The target is an antibiotic biosynthesis monooxygenase from Microbacteriaceae, and the binder is a nanobody, numbered sequentially rather than by an antibody scheme.

Target sequence: MIVEHALIPVGPGEEADFERAFAAARKLIESSPGFLGLTLSRGVEAPTTHLLIVQWENSRMVGAGFTISPAFRQWSTLLHDSYQQFPVVEHFSFIA

Starting nanobody: EVQLVESGGGLVQAGGSLRLSCVASGIDFSRSALAWYRQPPGNERDWVATIGRKRSDYADSVKGRFTVSRDNAKNTLYLQMNSLEPEDTATYYCWDVYEDIWGQGTLVTVSS

Predicted complex (target, then binder):
Amino acid sequence: MIVEHALIPVGPGEEADFERAFAAARKLIESSPGFLGLTLSRGVEAPTTHLLIVQWENSRMVGAGFTISPAFRQWSTLLHDSYQQFPVVEHFSFIA
Amino acid sequence: EVQLVESGGGLVQAGGSLRLSCVASGIDFSRSALAWYRQPPGNERDWVATIGRKRSDYADSVKGRFTVSRDNAKNTLYLQMNSLEPEDTATYYCWDVYEDIWGQGTLVTVSS
Repeated sequence: MIVEHALIPVGPGEEADFERAFAAARKLIESSPGFLGLTLSRGVEAPTTHLLIVQWENSRMVGAGFTISPAFRQWSTLLHDSYQQFPVVEHFSFIA
Repeated sequence: EVQLVESGGGLVQAGGSLRLSCVASGIDFSRSALAWYRQPPGNERDWVATIGRKRSDYADSVKGRFTVSRDNAKNTLYLQMNSLEPEDTATYYCWDVYEDIWGQGTLVTVSS
């Protein structure tokens, strides 16, 4: 199992639009092969920062699957309008 | 209430062009994300193009031939289709991504 982590810097005043866009975009990633789950959280100290955690069966489902798919192109188009800058996306092997 | 109405479909010869329109009402169009999908006869609905507030992207099969655009003053989404081929024959739908609302569709038939 792979954990995908991103801190998303949403533009000030864009939070509601981003969260609405995310609710719509969620169906695109949920239908992707190897998707296991996600959470989106809003920062308490900095509400423009959002934490995205996605769980995948393996790294191939991300790199060779979702990120090269038509679903990802639609996902990117929907969400990137709200970003202050492109987030650093990191991946972790689940241990416990 | 939200409504999407497509128009501009019809019969066109291969190599020809068509421009589809989708007029939206009941939404804040300038803040919406919109998409074109198509359903070939007897097949599943396929993604064609998506346009957000700032960005657009296309399926590989139409990239370079189709252009999605929007006119926020007219609440209208467009699809310019050039170099049409028989495999482009389908019912074309617009979709409001945020509201999860579909139009009724407009038929495009491309003859050889």

The site spans two helical stretches of the target, Glu14 to Leu28 and Pro70 to Ser82, where charged side chains surround small and hydrophobic ones. Every structure and binding effect here is computed, not measured. Each design is built on and compared with the current lead, initially the starting nanobody.

## Design 1: CDR2

Ile51→Val + Gly52→Asp + Arg55→Lys produces a large predicted loss in binding. No reliable pose emerges, so new contacts can't be read. In the lead, Ile51 makes no consistent contact, Gly52 grazes target Thr77 and Asp81, and Arg55 rests against target His80. An aspartate beside Asp81 could be repelled, but the mutations can't be separated.

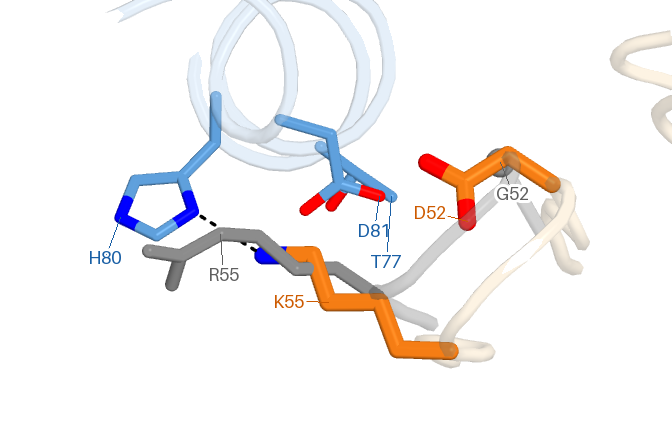
Arg55→Lys and Gly52→Asp near target Thr77, His80 and Asp81, with old side chains gray, new ones orange and target residues blue. In every panel, a dashed line is a polar contact in that particular model; the discussion ignores those that don't recur across predictions.

## Design 2: CDR2 and CDR3

Incorporating Asp57→Tyr + Trp95→Phe is expected to reduce affinity sharply. The lead's Asp57 forms a salt bridge with target Arg73, while Trp95 only brushes target Lys27. Tyrosine can't supply that negative charge, a plausible reason the variant finds no convincing pose.

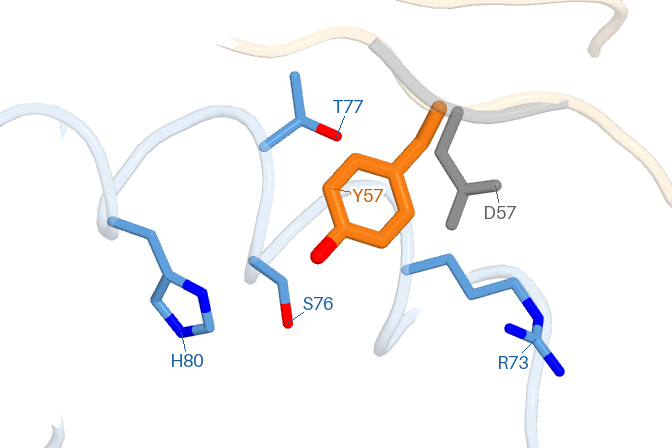
Asp57→Tyr with target Arg73, Ser76, Thr77 and His80.

## Design 3: CDR1 and CDR2

Arg31→Ile + Thr50→Tyr + Ile51→Pro strongly destabilizes the modelled complex. The binding mode becomes uncertain, and each mutation is suspect. Isoleucine can't keep Arg31's salt bridge to target Asp17, tyrosine adds bulk where Thr50 meets target Thr77, and proline may distort the binder's backbone.

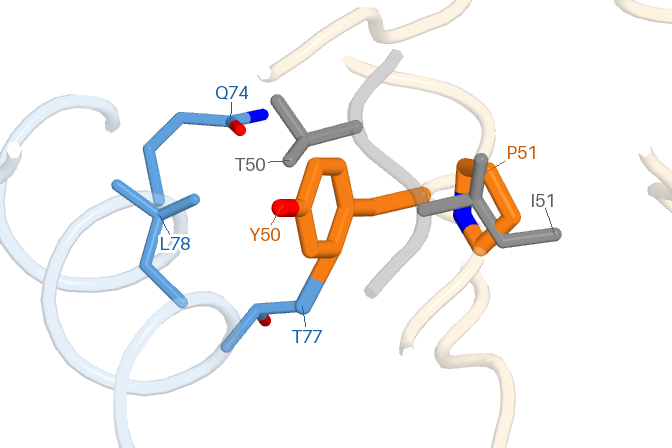
Thr50→Tyr and Ile51→Pro with target Gln74, Thr77 and Leu78.

## Design 4: positions 51 and 98

Ile51→Tyr + Tyr98→Phe yields a much looser predicted binder. The lead's Tyr98 lies across target Arg20, Ala21 and Ala24, which phenylalanine should also manage, and Ile51 has no lasting contact to lose. The contacts don't explain why the pose becomes unreliable.

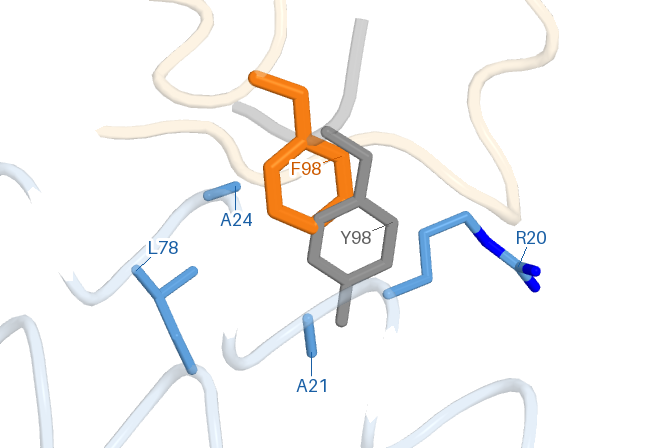
Tyr98→Phe with target Arg20, Ala21, Ala24 and Leu78.

## Design 5: positions 51 and 100

Ile51→Tyr + Asp100→Glu produces a large drop in predicted binding. Again there is no dependable pose, although glutamate keeps the charge that pairs Asp100 with target Lys27. Tyr51 is shared with design 4 and might disturb the nanobody itself, but it is never tested alone.

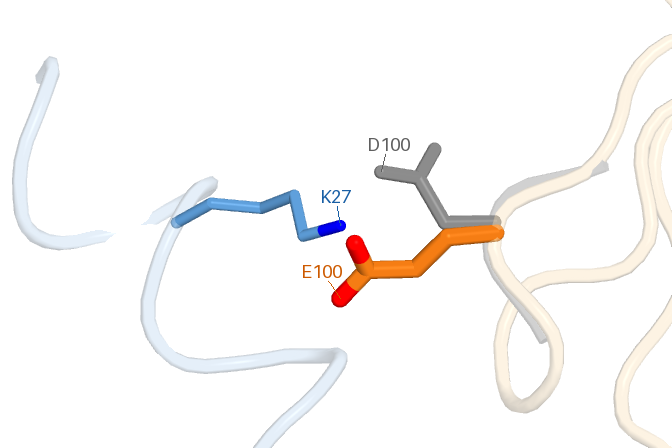
Asp100→Glu near target Lys27, with the variant laid onto the earlier design's pose.

## Design 6: positions 51 and 53

Incorporating Ile51→Leu + Arg53→Glu is predicted to weaken affinity greatly. The lead's Arg53 forms a salt bridge with target Glu14 and hydrogen-bonds to target Asp81 and Ser82. Reversing its charge in this acidic patch probably explains the loss of a defined pose, though Leu51 may contribute.

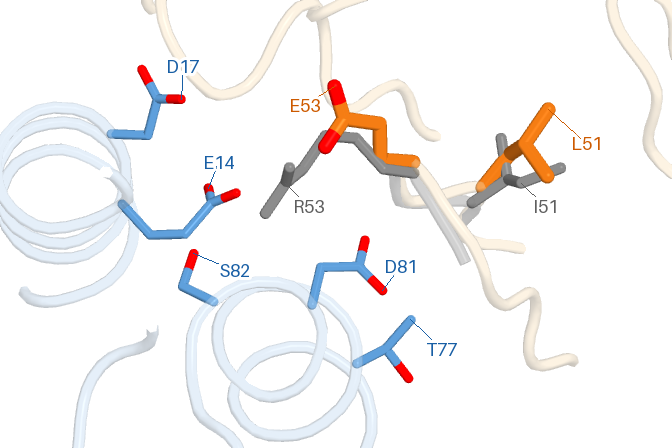
Arg53→Glu and Ile51→Leu with target Glu14, Asp17, Thr77, Asp81 and Ser82.

## Design 7: positions 31 and 54

Arg31→Met + Lys54→Tyr badly destabilizes the computed complex. The lead's Arg31 pairs with target Asp17, and Lys54 sits against target Asp81, with hydrogen bonds involving the backbone. Both mutations remove positive charge near acidic residues, which may be why no clear pose remains.

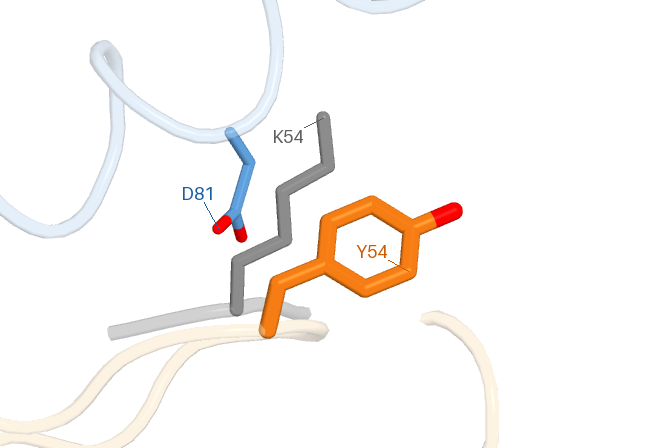
Lys54→Tyr beside target Asp81.

## Design 8: along CDR2

Thr50→Tyr + Gly52→Ala + Asp57→Gln yields a far looser binder in the prediction. It can't be placed reliably on the target. Glutamine gives up Asp57's salt bridge to target Arg73, and tyrosine may crowd target Thr77. Both themes have appeared before, and Ala52's role is unknown.

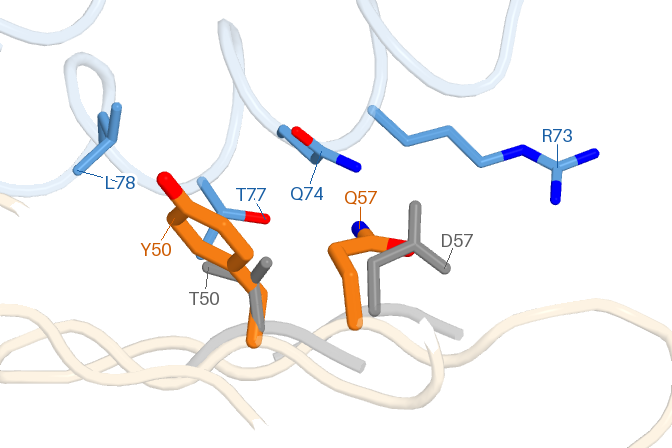
Thr50→Tyr and Asp57→Gln with target Arg73, Gln74, Thr77 and Leu78.

## Design 9: CDR3

Tyr98→Arg + Glu99→Asn produces a large computed loss in binding. The lead's Tyr98 covers target Arg20, Ala21 and Ala24, while Glu99 forms a salt bridge with that arginine. Removing the acid and adding a positive charge plausibly turns attraction into repulsion, and no trustworthy pose results.

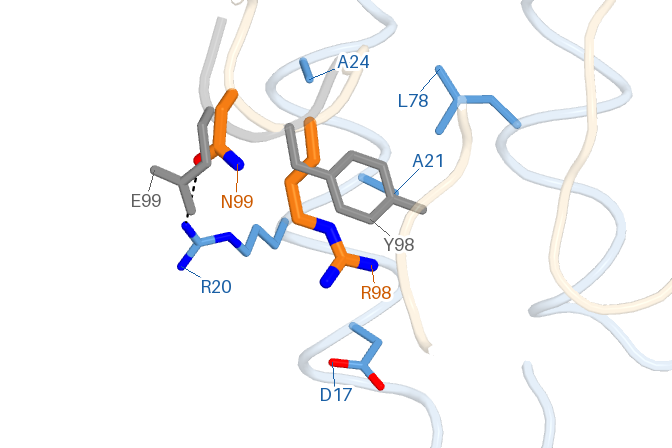
Tyr98→Arg and Glu99→Asn with target Asp17, Arg20, Ala21, Ala24 and Leu78.

## Design 10: positions 52 and 56

Incorporating Gly52→His + Ser56→Arg is predicted to boost affinity greatly. Where glycine hardly reached the target, His52 nestles against target Thr77 and Leu78 and hydrogen-bonds to their backbone. Ser56 grazed target Thr77, and Arg56 makes no consistent contact. Histidine, offering both a flat ring and polar nitrogens, is the likelier contributor, though it isn't isolated.

Binder Ala33 and Tyr37 also gain packing against target Leu78 and Gln74, respectively, while Arg53 and Lys54 give up some hydrogen bonding. This becomes the current lead.

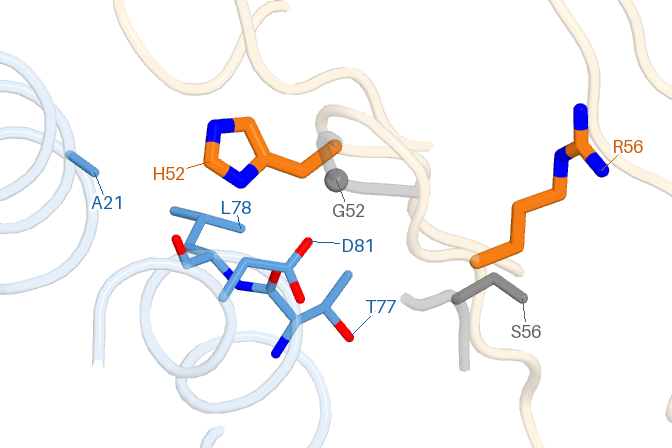
Gly52→His and Ser56→Arg with target Ala21, Thr77, Leu78 and Asp81.

## Design 11: positions 55 and 58

Arg55→Trp + Tyr58→Glu leaves the modelled complex about as stable as before. In the current lead, Arg55 has a salt bridge to target Asp81. Tryptophan trades it for contact with target His80 and Phe86, while still touching Asp81. Glu58 keeps the backbone hydrogen bond to target Arg73. Binder Arg53 gains a salt bridge to Asp81, but Ala33, Tyr37 and Thr50 lose contacts, so the changes seem to cancel. Neither mutation is kept.

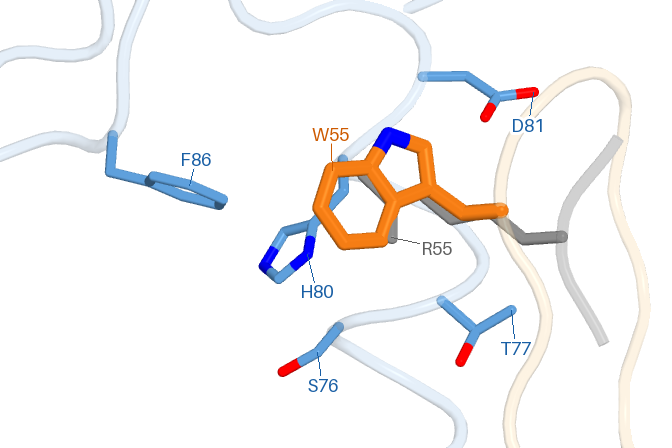
Arg55→Trp with target Ser76, Thr77, His80, Asp81 and Phe86.

## Design 12: positions 55 and 97

Arg55→Asn + Val97→Ile yields a tighter predicted binder. Asn55 loses the salt bridge and only skims target Thr77 and Asp81. Ile97 keeps valine's backbone hydrogen bond to target Lys27 but shifts its packing from target Ala24 to Leu78, and binder Thr50 settles against target Gln74. A better hydrophobic fit may outweigh the lost charge pair. Both mutations carry forward in the new lead.

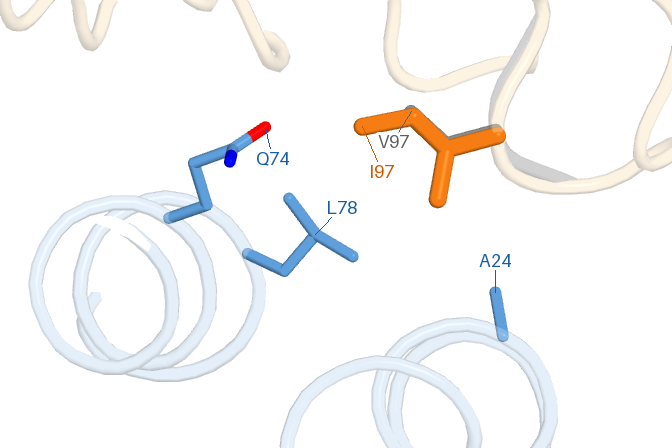
Val97→Ile with target Ala24, Gln74 and Leu78.

## Design 13: positions 31 and 50

Arg31→Gln + Thr50→Tyr produces a steep fall in predicted binding. The lead's Arg31 has a backbone hydrogen bond to target Arg20, and Thr50 fits against target Gln74 and Thr77, hydrogen-bonding to the former. Like both earlier Tyr50 designs, this one has no credible pose, suggesting the ring is too bulky, although it always comes with other mutations.

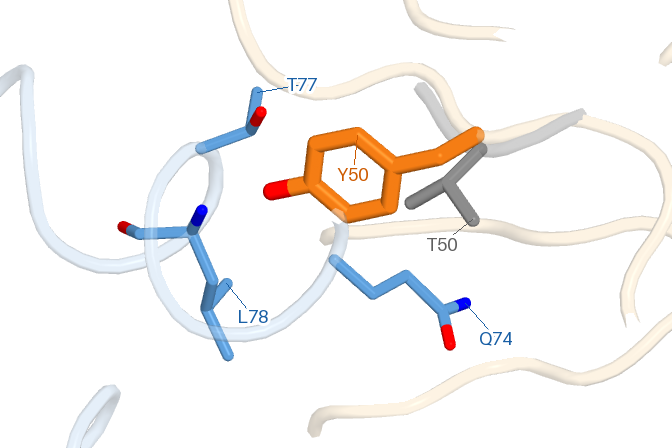
Thr50→Tyr with target Gln74, Thr77 and Leu78.

## Design 14: positions 58 and 100

Incorporating Tyr58→Val + Asp100→Glu is expected to reduce affinity. Val58 keeps the backbone hydrogen bond to target Arg73, and Glu100 forms a salt bridge with target Lys27, which the lead's Asp100 merely rests against. However, binder Ala33, Tyr37 and Thr50 lose contacts around target Leu78 and Gln74. The new bridge apparently doesn't compensate, and the lead stays.

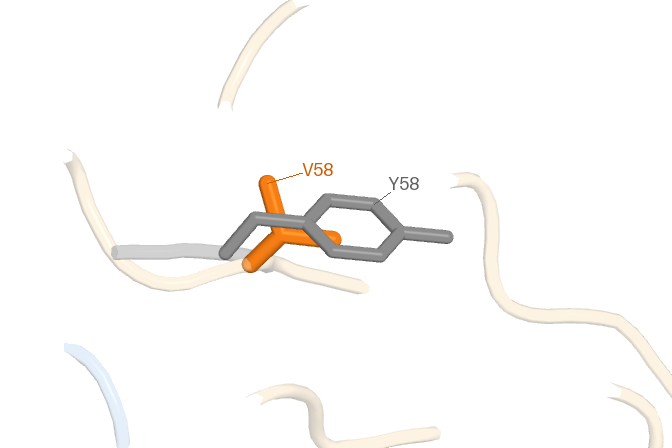
Tyr58→Val, with no target residue close enough to draw.

## Design 15: CDR1

Asp28→Thr + Ala33→Ser severely destabilizes the predicted complex. The lead's Asp28 has no regular target contact, while Ala33 touches target Leu78. A hydroxyl may suit that hydrophobic neighbor poorly, or the loop may change shape. Without a reliable pose, we can't tell.

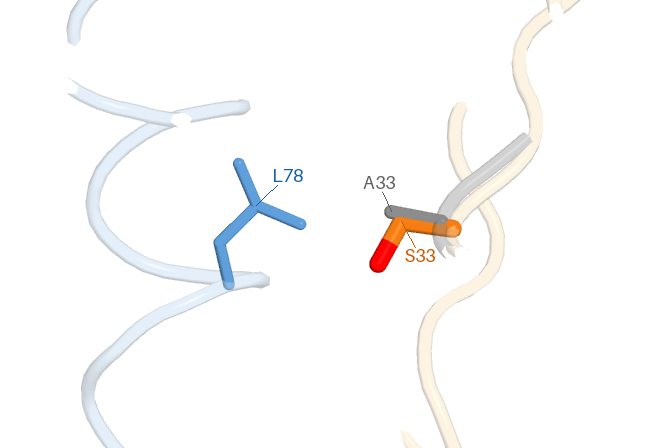
Ala33→Ser beside target Leu78.

## Design 16: positions 97 and 98

Ile97→Thr + Tyr98→Phe yields a much looser computed binder. Phe98 covers target Arg20, Ala21 and Ala24 just as tyrosine did. Thr97, however, only grazes target Ala24 and Leu78, losing isoleucine's packing and its backbone hydrogen bond to target Lys27. Binder Thr50 and Trp95 also lose contacts. This points toward the smaller, polar threonine, without clearing Phe98.

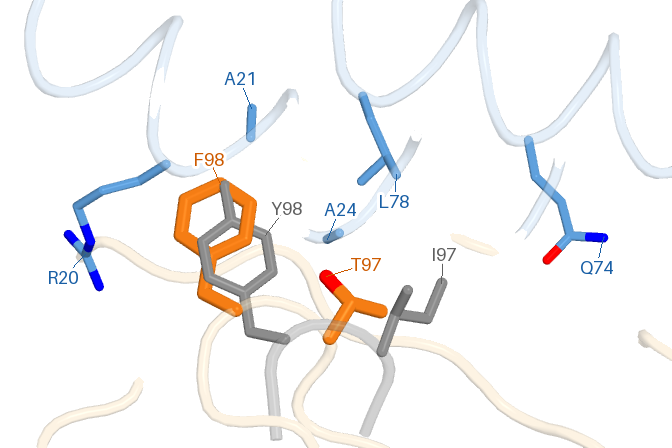
Tyr98→Phe and Ile97→Thr with target Arg20, Ala21, Ala24, Gln74 and Leu78.

## Design 17: CDR1 and CDR2

Ala33→Gly + Ile51→Arg + Tyr58→Glu produces a predicted gain in binding. Gly33 gives up contact with target Leu78, Arg51 stays off the target as isoleucine did, and Glu58 keeps the backbone hydrogen bond to target Arg73. The gains come elsewhere: binder His52 and Arg53 add hydrogen bonds to target Asp81, although Arg53 loses a salt bridge to target Asp17. CDR2 may be sitting better, but no single mutation can be credited. All three are kept.

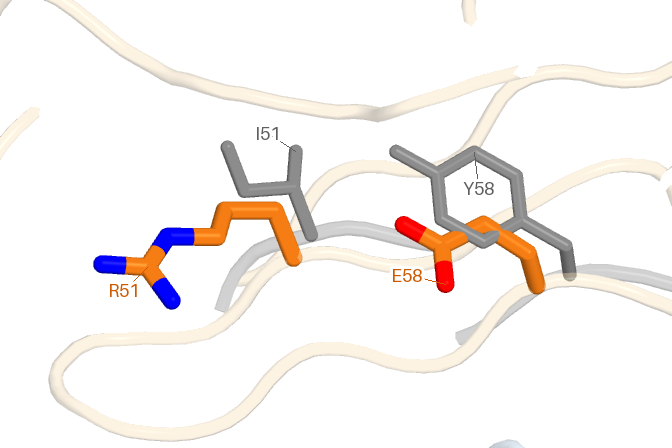
Tyr58→Glu and Ile51→Arg, with no target residue close enough to draw.

## What the predictions favor

Design 17 is the best overall, combining the mutations from designs 10, 12 and 17. It has a confidently modelled interface and far better predicted binding than the start.

Final nanobody: EVQLVESGGGLVQAGGSLRLSCVASGIDFSRSGLAWYRQPPGNERDWVATRHRKNRDEADSVKGRFTVSRDNAKNTLYLQMNSLEPEDTATYYCWDIYEDIWGQGTLVTVSS

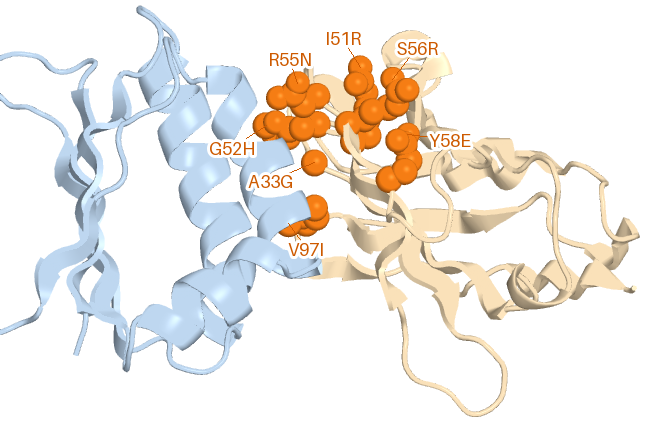
The final complex, with the target pale blue, the binder pale orange and side chains that differ from the start as orange spheres.

At the center, the predictions favor close fit around target Gln74, Thr77 and Leu78: a small polar Thr50, a hydrogen-bonding ring in His52, and a hydrophobic Ile97. Binder Tyr37 and Trp47 support this region, while aromatic Tyr98 covers target Ala21 and Ala24.

Around it, they favor matched charges. Binder Arg31, Arg53 and Lys54 face target Asp17, Glu14 and Asp81, respectively, and binder Asp57 and Asp60 pair with target Arg73. Positions 55 and 58 look more forgiving.

With the caveat that mutations always came in groups, the predictions argue against tyrosine at binder position 50, threonine at 97, positive charge beside target Arg20, and removing or reversing those matched charges.